Scientist: One target arginine meets both helices of our 64-residue minibinder. It belongs to 5-formyltetrahydrofolate cyclo-ligase from Pseudogracilibacillus auburnensis.

The target is: MVNKADLREKMITQLKQLDPEVKNAVELRFFAHLISSSLWKNATVIGTTISQKMEWDTKRLIRQAWKEGKTIVIPKCNNKKKLLTFYKITSEKDLSIGYANIKEPRVDVTEKVDKESIDLLLVPGIVFDAYGFRIGFGGGYYDRFLRTFQQPTISLVSKMQLMDQIPTEEYDIPVQFIITEDGCKEVDNRTS

The starting binder is: MTEEDWEQLEQLIKLLIIMRALAAKAVATGAPSFTRDKFARGVKGAEKDLKEYLKEMREKARAQ

In silico complex, binder last:
């Protein structure tokens, strides 16, 4: 049986090998599906990440949210406590480059936003299954965060990232919706 | 244990209490199965995190 680390490494390799034009075309389809969804239209406060190299670019959706007057909140990790805290950003000036060249909110100049205020949360991942479970970069930050998160969760997932079923722990928390190249779908329950 | 260690323990306990309350409420109010299953998984995760932390603290104490 293939373990999570092997699946993660294989998928990262495939994502890094994507033709930039293909990647951009996929990102445009994700964007179109997202902004036309009722989840996006009904959301005032949107939680998302600042994308990294192989991840689907989030800058387009962030700029669109600002154009529509929506609030964007971005997480900062606390490695010691394994916590995510979200902060409102209004421009790229609100970000700094932290450890491992990761952009994160400047906490000295940004407003912390409570979990309950986030209307829609975009959850990152590398590999997904049809039940909304995911393999991330490790650490389990989103699985811990999602335990108490009661609002809609959604992930941008290319068909190349979808598997029928991935290895999961009993306590992993699935996302509720996924957007693929073909549209937005609510995931099915899995009892086992 | 340092003051920071005690704060971490308090956070883990508070999260477990909150998770159990959410799970119980979801059952009592007839929430959709996705929501009930999610909170049940969250309880298991919070329990695992607390158990792992206590194990780490026991090892830290024995190393002194």
């Amino acid at each position: 049986m293939v373990n999570k680390a092997d699946l993660r490494e294989k998928m990262i390799t495939q994502l890094k090998q994507l033709d930039p034009e293909v990647k951009n075309a996929v990102e445009l389809r994700f964007f179109a599906h997202l902004i036309s969804s009722s989840l996006w239209k009904n959301a005032t406060v949107i939680g998302t990440t600042i994308s990294q190299k192989m991840e689907w670019d989030t800058k387009r959706l962030i700029r669109q949210a600002w154009k529509e007057g929506k609030t964007i909140v971005i997480p900062k990790c606390n490695n010691k406590k394994k916590l995510l805290t979200f902060y409102k950003i209004t421009s790229e000036k609100d970000l700094s480059i932290g450890y491992a060249n990761i952009k994160e909110p400047r906490v000295d100049v940004t407003e912390k936003v409570d979990k309950e205020s986030i209307d829609l949360l975009l959850v990152p991942g590398i590999v997904f299954d049809a039940y909304g479970f995911r393999i991330g970069f490790g650490g389990g930050y989103y699985d811990r965060f999602l335990r108490t998160f009661q609002q809609p969760t959604i992930s941008l997932v290319s068909k190349m990232q979808l598997m029928d079923q991935i290895p999961t722990e009993e306590y992993d928390i699935p996302v509720q919706f996924i957007i693929t190249e073909d549209g937005c779908k609510e995931v099915d329950n899995r009892t086992s | 244990m340092t003051e920071e260690d005690w704060e971490q323990l308090e956070q883990l306990i508070k999260l477990l209490i909150i998770m159990r309350a959410l799970a119980a409420k979801a059952v009592a109010t007839g929430a959709p199965s996705f929501t009930r299953d999610k909170f049940a998984r969250g309880v298991k995760g919070a329990e695992k995190d607390l158990k792992e932390y206590l194990k780490e603290m026991r090892e830290k104490a024995r190393a002194q």

Colleague: That is Arg147, touched by the binder's Met19, Gly45 and Asp49. All structures and binding changes here are computed predictions, not observations. Residues numbered above 64 are the target's, and the rest are the binder's. Each step builds on the best design so far, the reference.

Scientist: The first step makes Phe34Tyr, Lys44Ser and Lys48Leu in helix 2. Phe34 rests on Pro174, Val175, Gln176 and Val187; both lysines touch Tyr171, and Lys44 also Glu170. True or false: predicted binding falls below the reference's?

Colleague: False; it is predicted to bind better, and all three carry forward. Tyr34 hydrogen-bonds to the Pro174 and Gln176 backbones, Ser44 touches Glu170, and Leu48 lies against Tyr171. No substitution can be credited separately.

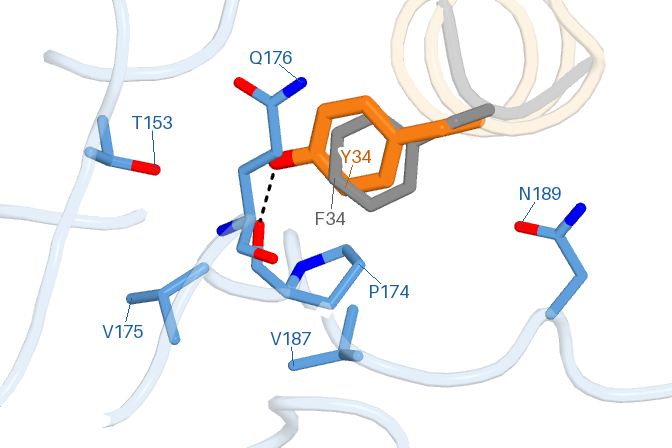
Phe34Tyr beside Pro174 and Gln176, with the old side chain gray, the new one orange and target residues blue. Dashes in these pictures mark polar contacts in a single prediction; only those that persist from model to model count as bonds in the text.

Scientist: Next are Leu15Phe, Phe39Leu and Arg41His. Leu15, in helix 1, grazes Arg147 and Thr148. In helix 2, Phe39 touches Gln150, while Arg41 meets Phe133 and hydrogen-bonds to the backbones of Glu169, Glu170 and Asp172. Is predicted binding up, down or flat?

Colleague: Far down. No reliable bound arrangement emerges, and this step cannot apportion blame.

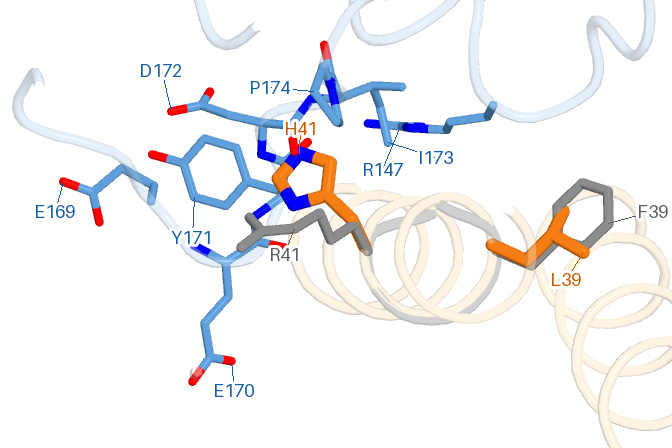
Arg41His and Phe39Leu overlaid on the reference pose, with Arg147, Glu170 and Asp172.

Scientist: Gln11, in helix 1, has no steady target contact. Does Gln11Leu improve or worsen binding?

Colleague: It greatly worsens predicted binding. Leucine finds no steady partner either, so the contacts don't explain it.

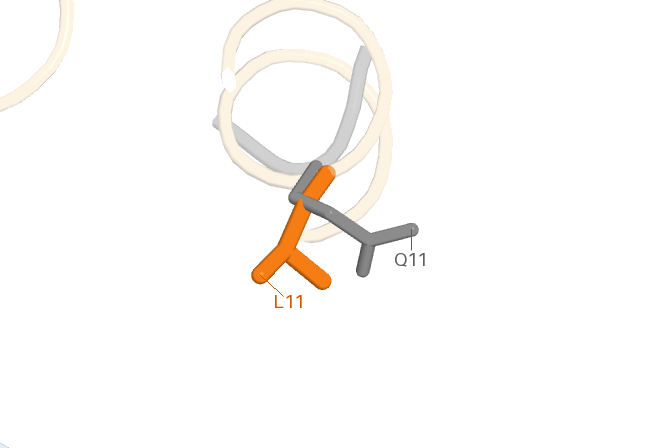
Gln11Leu, with no target residue close enough to draw.

Scientist: Lys38, in helix 2, lies against Ile173 and hydrogen-bonds to the Phe149 backbone. Is Lys38Tyr a stronger binder than the reference?

Colleague: No, it is predicted to be much weaker, with no dependable placement. A rigid ring probably cannot mimic lysine's flexible reach to the backbone.

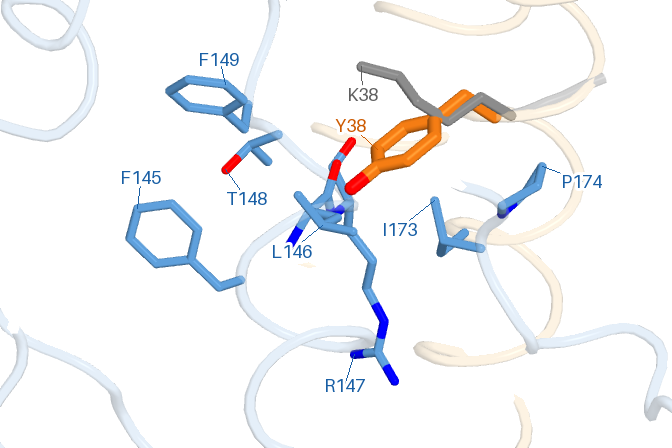
Lys38Tyr overlaid on the reference pose, near Phe149 and Ile173.

Scientist: Met19, in helix 1, touches Arg147, Lys38 reaches Phe149, and Ser44 meets Glu170. Does binding survive Met19Phe, Lys38Arg and Ser44Asn intact?

Colleague: No, modelled binding weakens sharply, and the new contacts are uncertain. Keeping the positive charge at 38 is not enough in this combination.

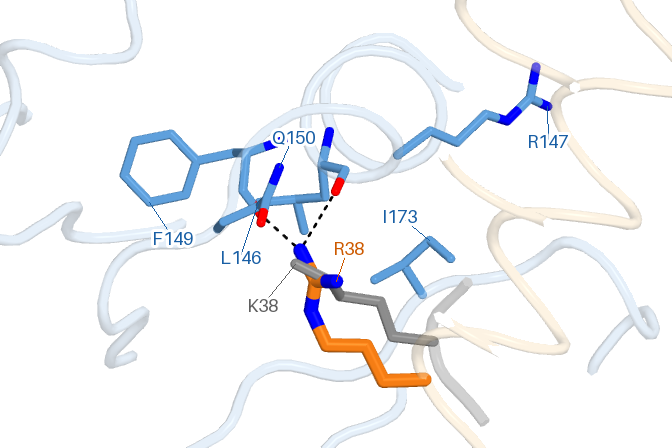
Lys38Arg near Phe149, Gln150 and Ile173.

Scientist: Now Phe39Leu alone, replacing the ring against Gln150. True or false: it no longer matches the reference's predicted binding?

Colleague: True, by a wide margin, and its position is unresolved. The ring may support the interface or the binder's own fold in a way leucine cannot.

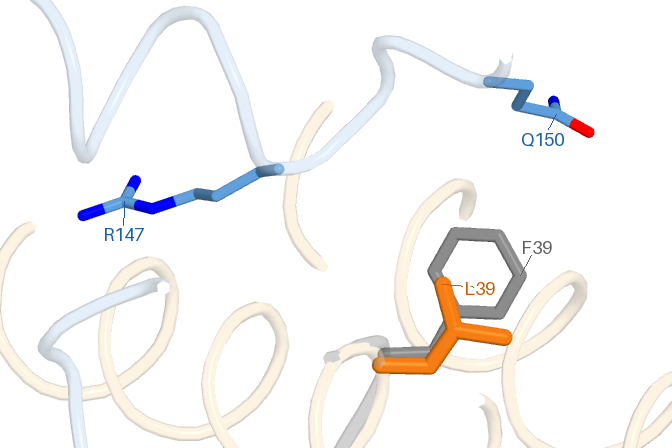
Phe39Leu overlaid on the reference pose, with Arg147 and Gln150.

Scientist: Asp49, in helix 2, forms salt bridges with Arg144 and Arg147. Up, down or flat for Asp49Glu?

Colleague: Steeply down in the prediction, with no trustworthy pose. The charge is unchanged, so the extra methylene may misplace the carboxylate.

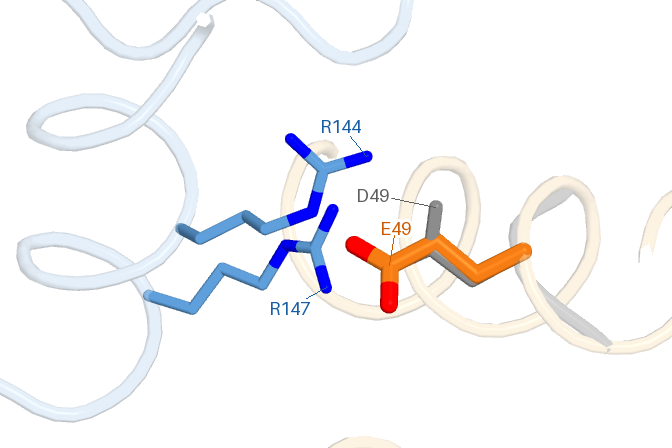
Asp49Glu overlaid on the reference pose, beside Arg144 and Arg147.

Scientist: Take Lys38Ile, Gly42Trp and Ala46Gln, all in helix 2. Lys38 bonds to Phe149, Gly42 brushes Arg147 and Ile173, and Ala46 skims Arg147. Do they improve or worsen predicted binding?

Colleague: They worsen it greatly, leaving no clear placement. Isoleucine's side chain cannot hydrogen-bond, and bulk at the two small positions may crowd the target.

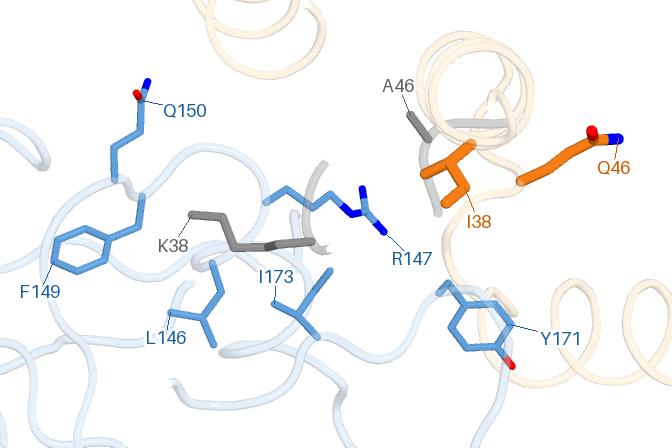
Lys38Ile and Ala46Gln overlaid on the reference pose, with Arg147, Phe149 and Ile173.

Scientist: Ser44Asn and Asp49Glu alter the contact with Glu170 and the bridges to both arginines. Is this variant stronger?

Colleague: No, it is modelled as far weaker, without reliable contacts. Asp49Glu alone does likewise, so it probably suffices to explain this.

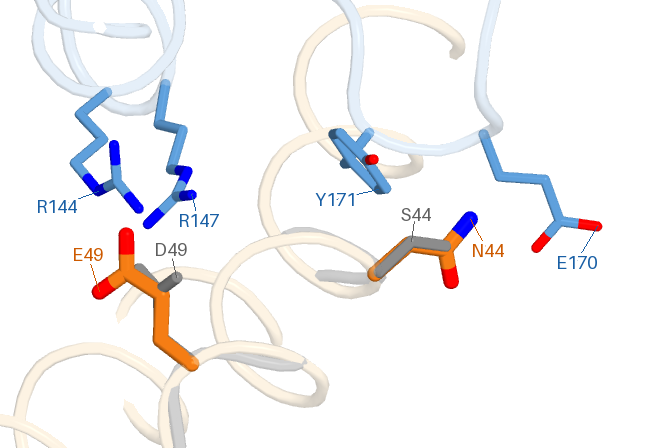
Asp49Glu and Ser44Asn overlaid on the reference pose, with Arg144, Arg147 and Glu170.

Scientist: Leu22, in helix 1, lightly touches Thr148 and Gln150, while Lys38 and Arg41 bond to target backbone. Does binding survive Leu22Val, Lys38Leu and Arg41Met intact?

Colleague: No, predicted binding drops heavily, and the arrangement is uncertain. Removing both hydrogen-bonding side chains is a plausible cause.

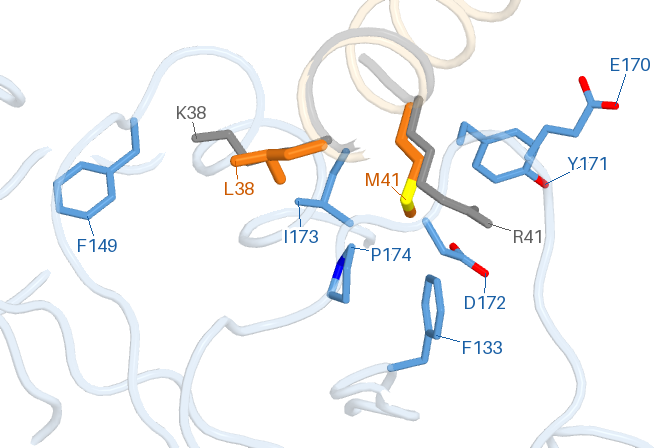
Arg41Met and Lys38Leu overlaid on the reference pose, with Phe133, Phe149 and Asp172.

Scientist: Arg41His alone replaces the partner of the Glu169, Glu170 and Asp172 backbones. True or false: it is predicted to bind less well?

Colleague: True, far less well. Histidine touches Phe133 and Tyr171 and keeps the bonds to Glu170 and Asp172, but misses Glu169. Arginine's reach and charge probably suit this acidic loop.

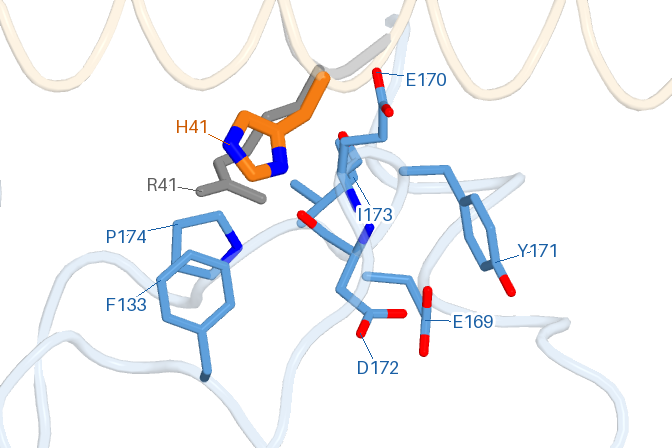
Arg41His with Phe133, Glu169, Glu170 and Asp172.

Scientist: Leu15 and Ala46 graze Arg147, and Tyr34 bonds to Pro174 and Gln176. With Leu15Tyr, Tyr34Met and Ala46Trp, is computed binding up, down or flat?

Colleague: Down. Tyr15 reaches Leu83, Trp46 lies against Arg144 and Arg147, and Met34 shifts to Asn189. Contacts appear elsewhere too, but Ser33 loses Asn189 and Phe39 loses Gln150. Those losses and the vacated Pro174 patch may outweigh the gains.

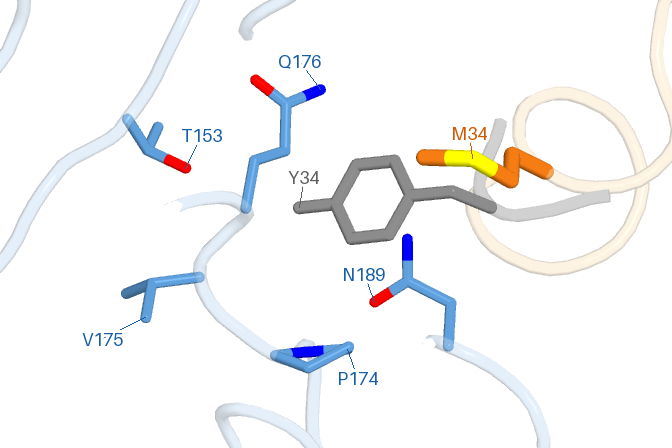
Tyr34Met with Pro174, Gln176 and Asn189.

Scientist: Ile18, in helix 1, just reaches Thr148, and Gly42 skims Arg147 and Ile173. Do Ile18Asp and Gly42Met improve or worsen binding?

Colleague: They severely worsen predicted binding, with no convincing pose. Charge at a hydrophobic position or bulk in place of glycine could be responsible.

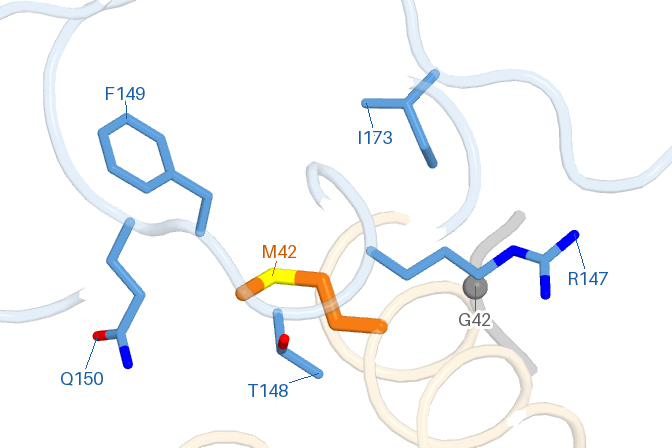
Gly42Met near Arg147, Thr148 and Ile173.

Scientist: Lys38Glu reverses the charge beside Phe149 and Ile173. Is it stronger?

Colleague: No, it is predicted to be far weaker and cannot be placed reliably. A carboxylate cannot donate lysine's hydrogen bond, which likely matters.

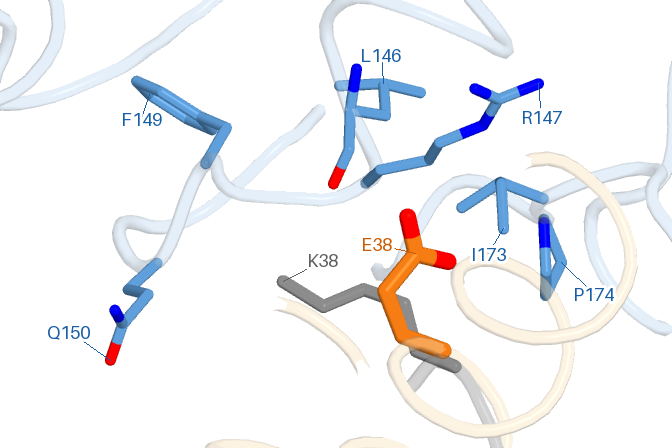
Lys38Glu overlaid on the reference pose, near Phe149 and Ile173.

Scientist: Leu15 brushes Arg147 and Thr148, and Tyr34 bonds to the Pro174 and Gln176 backbones. Does binding survive Leu15Glu and Tyr34Phe intact?

Colleague: Yes, and predicted binding improves, making this the reference. Phe34 gives up those hydrogen bonds and regains Val187, while Glu15 lightly touches Leu83 and Arg147. An acid near that arginine may help, but neither substitution is isolated.

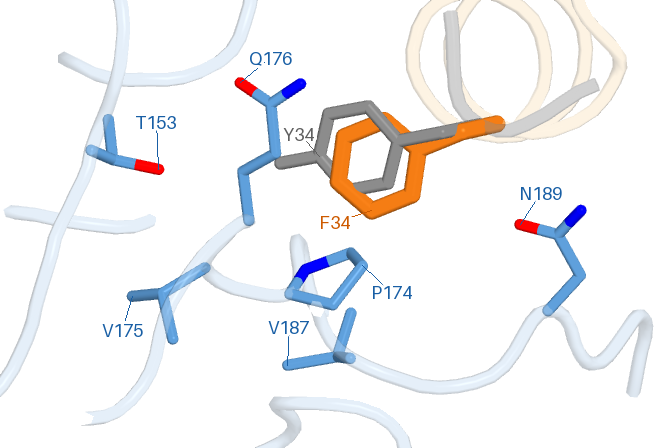
Tyr34Phe with Pro174, Val175, Gln176 and Val187.

Scientist: Ser33, in helix 2, hydrogen-bonds to Asn189. True or false: Ser33Asn binds less well?

Colleague: False; predicted binding is about the same, and the reference keeps serine. Asparagine only grazes Asn189, suggesting that bond contributes little.

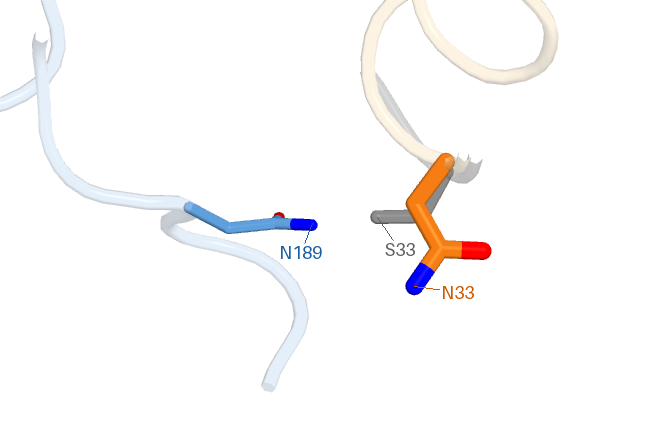
Ser33Asn beside Asn189.

Scientist: Arg41 now bonds to the Glu169 and Asp172 backbones, and Ala46 skims Arg147. Up, down or flat for Arg41Met with Ala46Val?

Colleague: Predicted binding is far down. Met41 rests against Phe133, Glu170, Tyr171 and Ile173, and Val46 against Arg147. Packing apparently cannot replace the hydrogen bonds, though valine may share the blame.

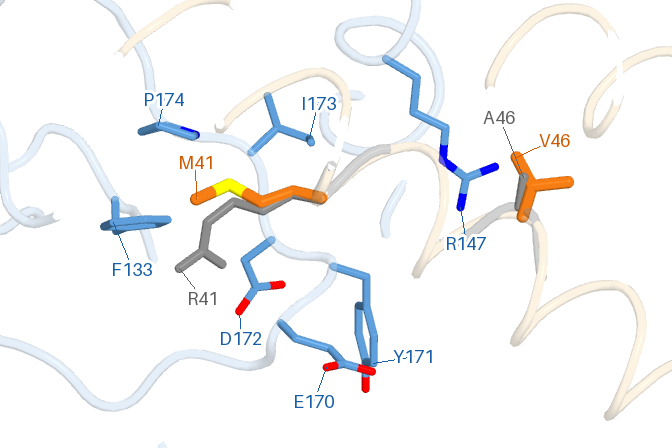
Arg41Met and Ala46Val with Phe133, Arg147 and Tyr171.

Scientist: Met19 lies against Arg147. Does Met19Val improve or worsen predicted binding?

Colleague: It improves it and is kept. Val19 still touches Arg147, while Gln11 gains contact with Leu83, Ile18 with Thr148, and Leu22 with Gln150. Phe39 loses Gln150, and Arg41 loses Tyr171. The smaller side chain may let helix 1 settle closer.

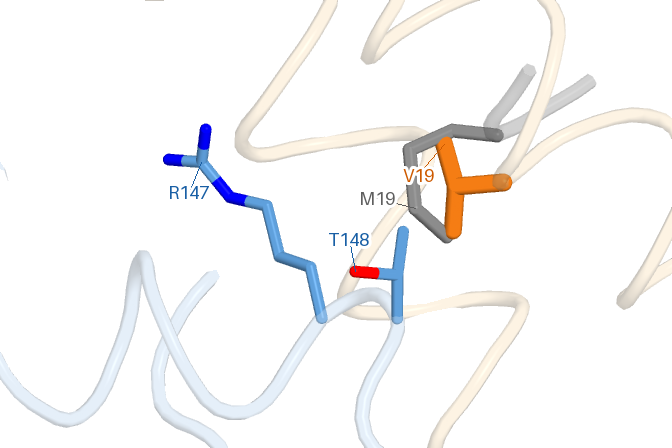
Met19Val beside Arg147 and Thr148.

Scientist: Which design is best overall?

Colleague: That one, with Leu15Glu, Met19Val, Lys44Ser and Lys48Leu. It is predicted to bind far better than the start, with a confidently modelled interface.

Its sequence is: MTEEDWEQLEQLIKELIIVRALAAKAVATGAPSFTRDKFARGVSGAELDLKEYLKEMREKARAQ

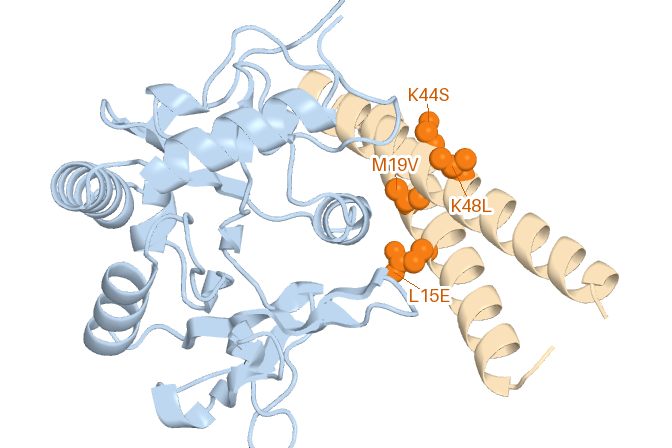
The final complex, with the target pale blue, the binder pale orange and side chains differing from the start as orange spheres.

Scientist: What does this target want from a binder?

Colleague: The predictions favor three polar anchors on helix 2: Lys38 for the Phe149 backbone, Arg41 for the acidic loop, and the short Asp49 for Arg144 and Arg147. They also favor phenylalanine at 39, although its Gln150 contact is dispensable, and compact valine at 19. An aromatic ring at 34 on the Pro174 patch, Glu15, Ser44 and Leu48 are supported only in combinations.

They argue against replacing the anchors, even with something as similar as glutamate for aspartate, and against leucine at 11 or 39. Keeping 42 and 46 small looks prudent, though larger residues there always come with other substitutions.